Side-chain replacements in a minibinder for putative regulatory protein EII23_01380

The target was the bacterial putative regulatory protein EII23_01380.

Target sequence: MARERVINIGFGNFVLAGRIVGMVSSASLPMKRLREDARAAGRLIDATQGRKTRSILITDSNHVILSAIQPETLSQRFAQEESS

Starting minibinder: SEIDRYAKELAKLLEKVYEAKPEDREKYLVEFFEKLVEVYNKISRKDRRKIVKRLLEKAEEYAKKGKYLFPITLYGDGGGGPFEFPSPPSEENQ

In silico complex, binder last:
């Protein structure tokens, strides 16, 4: 397996870029039902350290990841994988 | 083909998100992502990019009609992305 990039999502938390299927801005859609369903199933990963959630990431293992990093910033980090 | 069938199913779910009233959008977006995860686990990593490209074409069809969602980004497997949905014109637009 070639380079699977890890992406910093804040506070020393990293995700494998290839495991992320989508991202939604929490300011645009808080996704309360999604987050509660994930929590109940033990599939919620809170990487905000208690700060305001700004990005909601969905993995191909049906986990939901909360990040305090703005969606535009995370998008740029994911995009840099193409250049190197 | 199988990929075409999956893409059509996902596109129909995406249409529901675009056509939904604000109070229903999370419900349909959850359905869309649940199906996307299911499909991703049934196909090869390279085929994930084909799915995303087909979904972006659907999103661009809506953008031509002046219809946009909130910021949503999809990812192809292996970091072949991000694939951002079209956004309304910003300060860069005249």
């Amino acid at each position: 397996m070639a380079r699977e990039r890890v992406i910093n999502i804040g506070f020393g938390n990293f995700v494998l870029a290839g495991r992320i299927v989508g991202m939604v801005s929490s300011a645009s859609l808080p996704m309360k039902r999604l987050r509660e369903d994930a929590r109940a199933a033990g599939r919620l990963i809170d990487a905000t350290q208690g700060r305001k959630t700004r990005s909601i990431l969905i993995t191909d293992s049906n986990h939901v990841i909360l990040s305090a990093i703005q969606p535009e910033t995370l998008s740029q980090r994911f995009a840099q994988e193409e250049s190197s | 083909s199988e990929i075409d069938r999956y893409a059509k199913e996902l596109a129909k779910l995406l249409e529901k998100v675009y056509e939904a009233k604000p109070e229903d959008r999370e419900k349909y977006l959850v359905e869309f992502f649940e199906k996307l995860v299911e499909v991703y686990n049934k196909i090869s990593r390279k085929d994930r990019r084909k799915i995303v490209k087909r979904l972006l074409e659907k999103a661009e069809e809506y953008a031509k009609k002046g219809k946009y969602l909130f910021p949503i980004t999809l990812y192809g497997d292996g970091g072949g992305g991000p694939f951002e949905f079209p956004s309304p014109p910003s300060e860069e637009n005249q």

All structures and outcomes described here were predicted by a model, and none was measured in an experiment.

The first candidate, F70P, was predicted to bind far more tightly than the starting design and became the baseline. In a binder loop, F70 had rested against target V24, S28 and L29. Proline kept only the L29 contact, but binder I72 now reached V24, and binder R45 met target G18. Proline restricts the backbone, so it may have held the loop in a better-fitting shape.

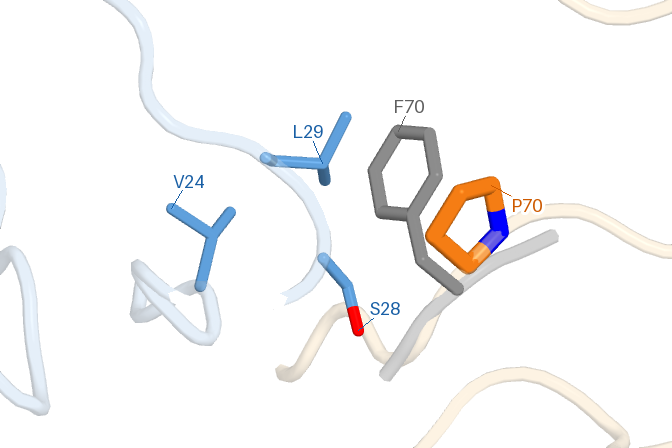
F70P beside target V24, S28 and L29, with the old side chain in gray, the new one in orange and target residues in blue. Here and below, any dashes link polar atoms that lie close in one sampled model; a bond that most other predictions lack is treated as absent in the text.

Combining F33V with E84Q had a strongly negative predicted effect. F33, in the binder's second helix, had spanned target G22, V24 and I58, whereas valine reached only I58. Binder loop residue 84 lost a marginal contact with target S75. Reduced hydrophobic coverage seemed the likelier cause, although neither replacement was tried alone.

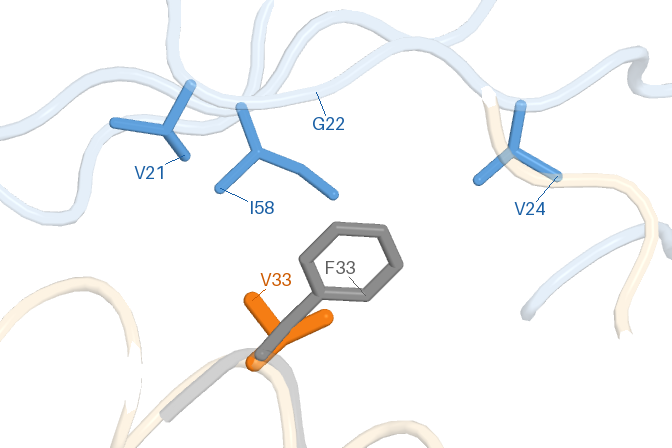
F33V with target V21, G22, V24 and I58.

The pair E26P and L29A was computed to be highly unfavorable. Binder E26 had contacted target L29 and M31 and hydrogen-bonded to the M31 backbone, while proline retained only target L29. Shortening the binder's own L29 left it just grazing those two target residues. Lost packing and proline's distortion of the second helix could both have contributed.

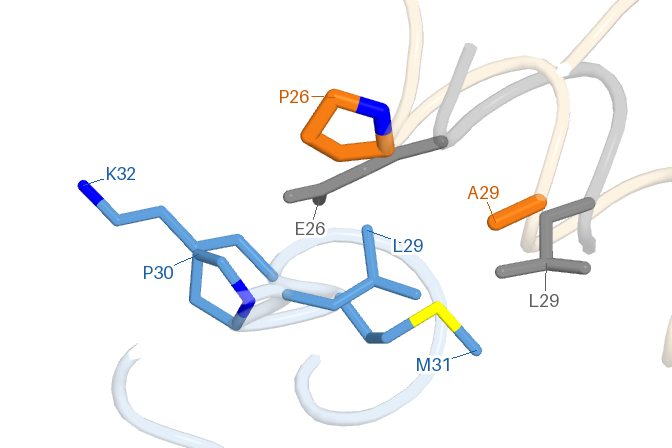
E26P and L29A near target L29, P30, M31 and K32.

V30G was predicted to be tolerated, with essentially no change, and the baseline kept valine. This second-helix position gave up its contact with target L34 and only brushed M31, suggesting that the L34 contact added little.

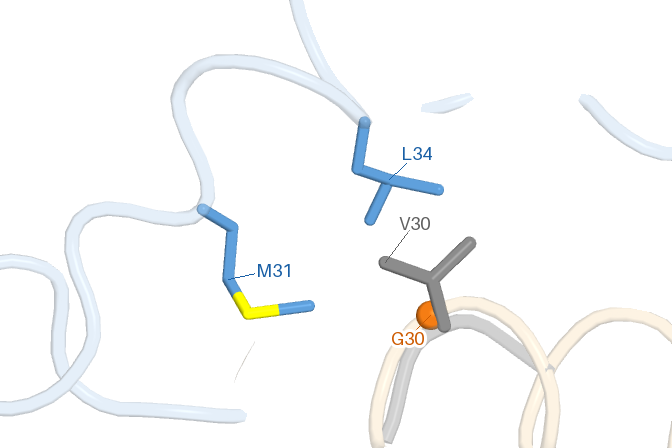
V30G alongside target M31 and L34.

V52I, in the binder's third helix, was predicted to weaken binding greatly. Neither side chain touched the target consistently, so the contacts did not explain the result.

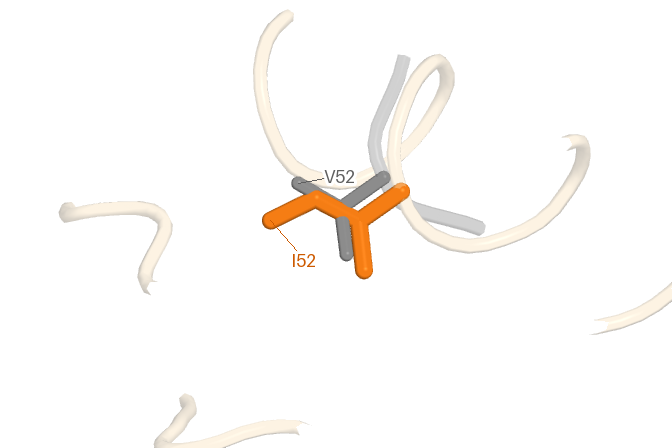
V52I, with no target residue close enough to be drawn.

The candidate carrying Y40S was predicted to bind more weakly. The tyrosine, on the second helix, had lain against target V21, which serine hardly reached. Binder V37 also exchanged target V21 for N62, so the small polar replacement probably left the hydrophobic V21 poorly covered.

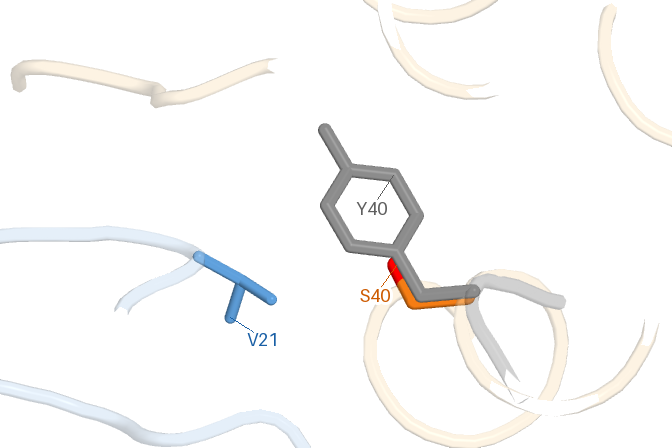
Y40S next to target V21.

Together, T73R and E91K were predicted to be advantageous, and both entered the baseline. On the binder's strand, arginine preserved threonine's backbone hydrogen bond with target M23. It traded packing against M23 for contacts with target P71 and S75, including a hydrogen bond to S75. Binder loop residue 91 had no lasting target contact in either form. Arginine's long reach to a target helix was therefore the more plausible explanation, though its contribution was not isolated.

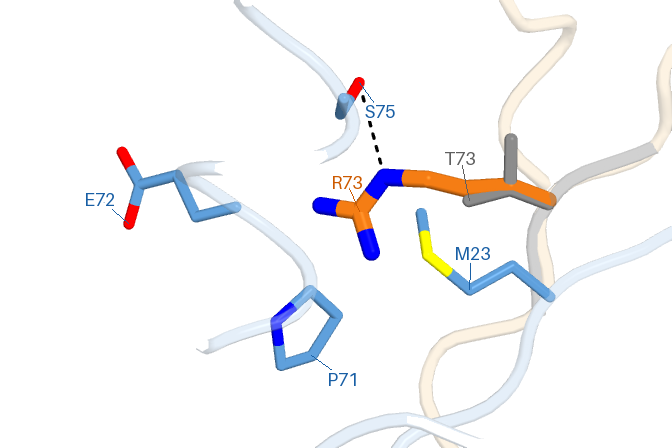
T73R with target M23, P71, E72 and S75.

For I72P combined with Y75W, the predicted effect was sharply negative. In the baseline, binder loop residue I72 had touched target V24 and L29. Y75, on the binder's strand, had covered target I20 through M23 and F78, and its backbone had hydrogen-bonded to that of V21. The candidate could not be placed reliably on the target, so its contacts could not show which replacement was responsible.

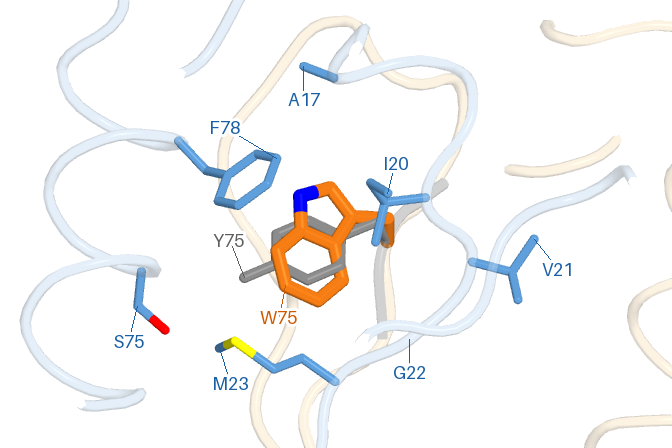
Y75W among target A17, I20, V21, G22, M23, S75 and F78.

R48P was predicted to be severely damaging. Arginine had formed a salt bridge with target D60 and a hydrogen bond to the backbone of target G18. Proline made neither, and binder R45 lost its G18 contact too. Besides removing a complementary charge, proline may have disrupted the third helix.

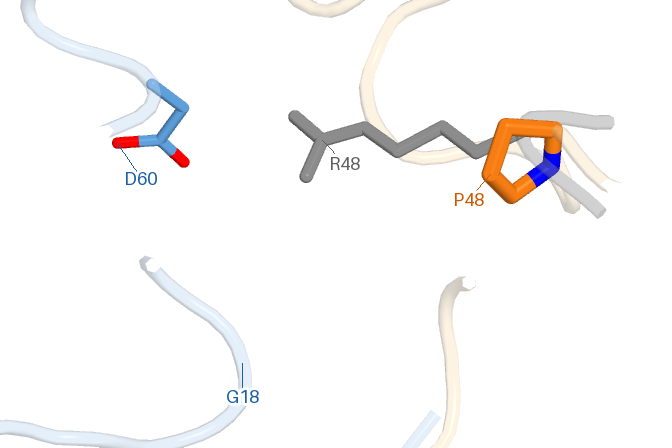
R48P near target G18 and D60.

The loop replacement G81E was computed to be unfavorable. Glycine had made no persistent target contact, whereas glutamate skimmed target A79 and binder G80 gained a backbone hydrogen bond with target F78. These additions did not account for the decline; the loop may have needed glycine's flexibility.

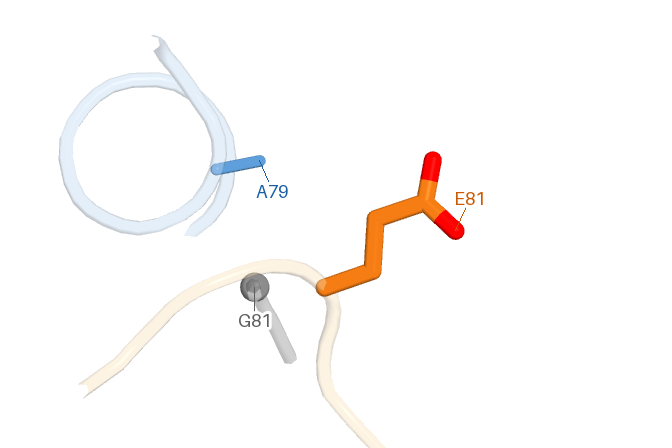
G81E beside target A79.

With E26K and R73N, the binder was predicted to bind far more weakly. No dependable arrangement of the complex emerged, leaving the new contacts unknown. Lysine reversed the charge of a residue that had hydrogen-bonded to the backbone of target M31, and asparagine was probably too short to reproduce arginine's contacts with target P71 and S75. Either could have mattered.

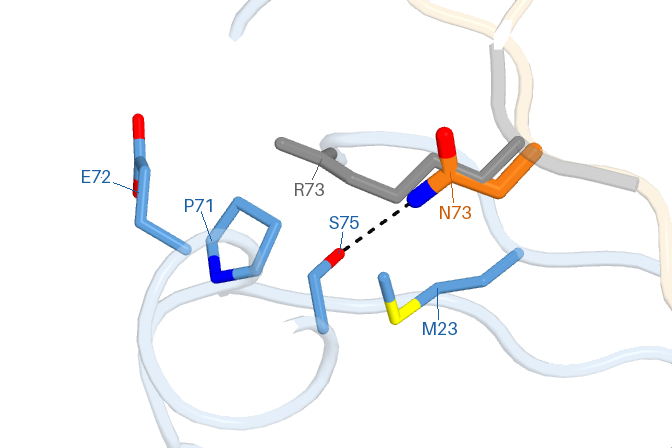
R73N with target M23, P71, E72 and S75.

V37T had a large negative predicted effect. Valine, on the second helix, had sat against target V21 and D60, but threonine retained only D60. Because the two side chains are similar in size, the result suggested that a hydroxyl was a poor substitute for a methyl group beside V21.

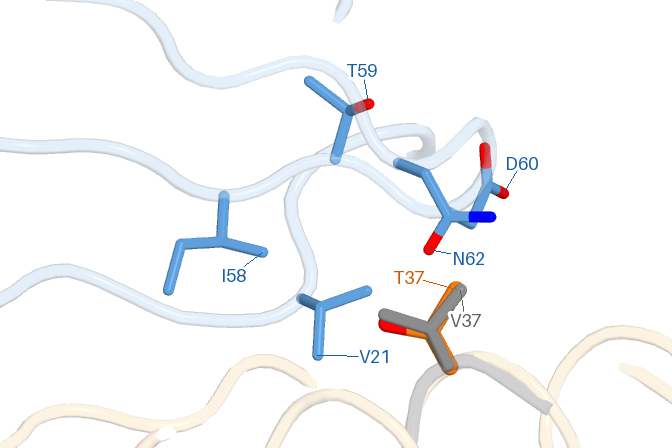
V37T among target V21, I58, T59, D60 and N62.

The replacement L29H was predicted to weaken binding substantially. The binder's leucine had nestled against target L29 and M31, and the histidine candidate yielded no trustworthy placement. A polar ring presumably suited this hydrophobic patch poorly. Along with the earlier candidate containing L29A, this pointed to a need for nonpolar bulk here.

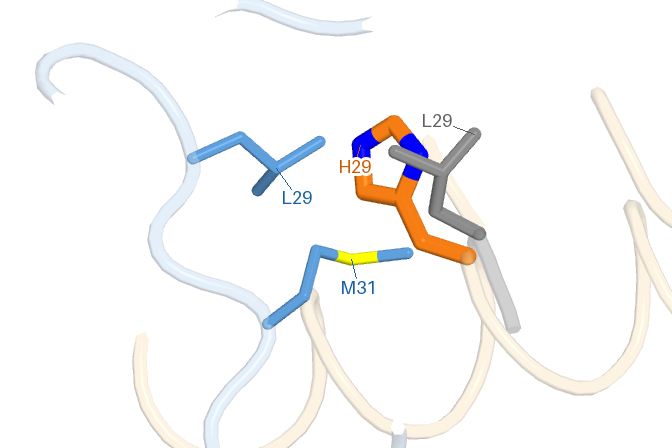
Binder L29H beside target L29 and M31.

D77S, in the loop after the binder's strand, was computed to be strongly unfavorable. Serine lost aspartate's glancing contact with target G18, and binder R45 also lost touch with G18. Such small changes hardly explained the size of the effect, although aspartate may have helped organize the loop.

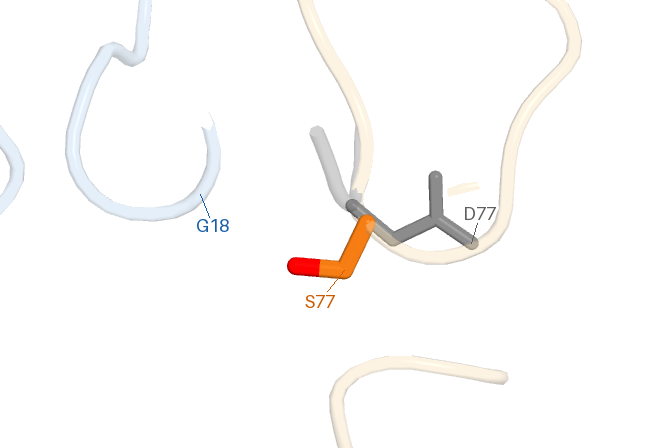
D77S near target G18.

I72L was predicted to be very damaging. Isoleucine had fitted against target V24 and L29, whereas leucine made only faint contact with target M23 and V24. Both side chains are hydrophobic and equal in size, so the position of the branch probably mattered to how this loop sat.

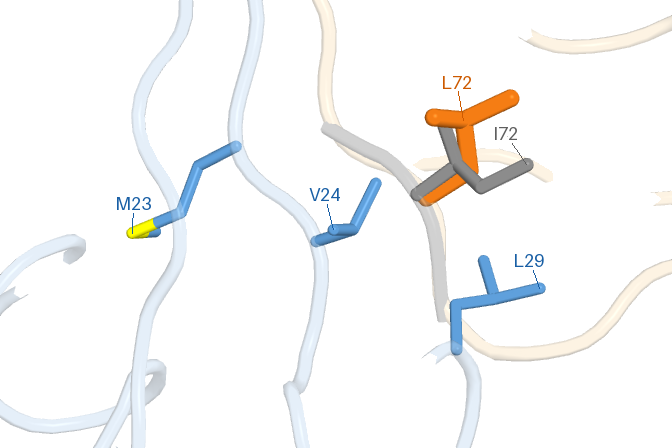
I72L with target M23, V24 and L29.

On its own, Y75W was predicted to strengthen binding and was carried forward. Tryptophan kept the backbone hydrogen bond with target V21 and the contacts with target I20, G22, M23 and F78, though it no longer packed against V21. Binder R73 gained a salt bridge with target E72, while binder I72 lost target V24. The larger ring may have filled this hydrophobic site better. The result also implicated I72P, alone or in combination, in the earlier pair's decline.

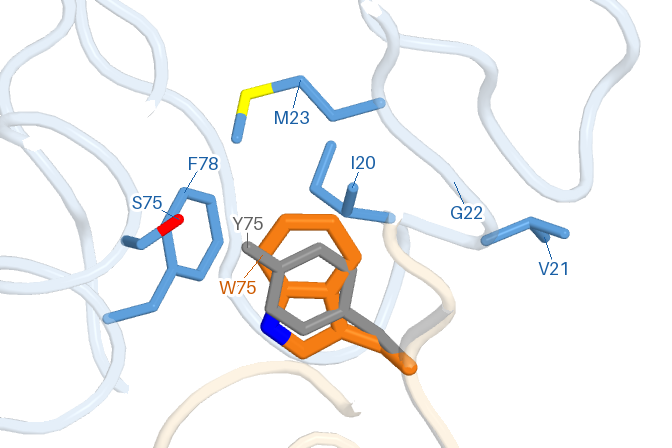
Y75W among target I20, V21, G22, M23, S75 and F78.

The best design overall carried F70P, T73R, Y75W and E91K. It was predicted to bind far more tightly than the start, with a confidently modelled interface.

Final minibinder: SEIDRYAKELAKLLEKVYEAKPEDREKYLVEFFEKLVEVYNKISRKDRRKIVKRLLEKAEEYAKKGKYLPPIRLWGDGGGGPFEFPSPPSKENQ

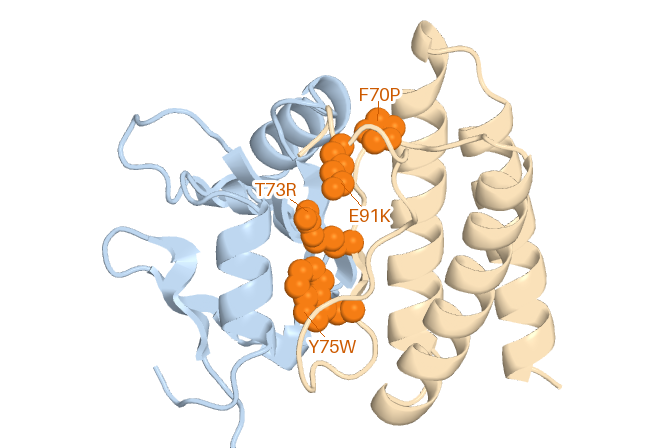
The final complex, with the target in pale blue, the binder in pale orange and side chains that differ from the start as orange spheres.

The predictions favored a binder that covered the target's hydrophobic surface with both a helix and a strand. On the helix, that meant leucine at 29 against target L29 and M31, probably a large aromatic at 33 over target V24 and I58, and valine at 37 and tyrosine at 40 around target V21. The strand paired its backbone with target V21 and M23, and did best with tryptophan at 75 beside target I20 and F78. The preceding loop preferred proline at 70 and isoleucine at 72.

Around this core, the favored designs placed binder E26 at the backbone of target M31, binder R45 and R48 by target D60, and binder R73 by target E72 and S75. The predictions argued against smaller or more polar side chains at the helix's main hydrophobic contacts, with position 30 more forgiving, and against proline in the contacting helices. They also favored leaving binder V52, D77 and G81 in place, even though these residues made little or no contact with the target.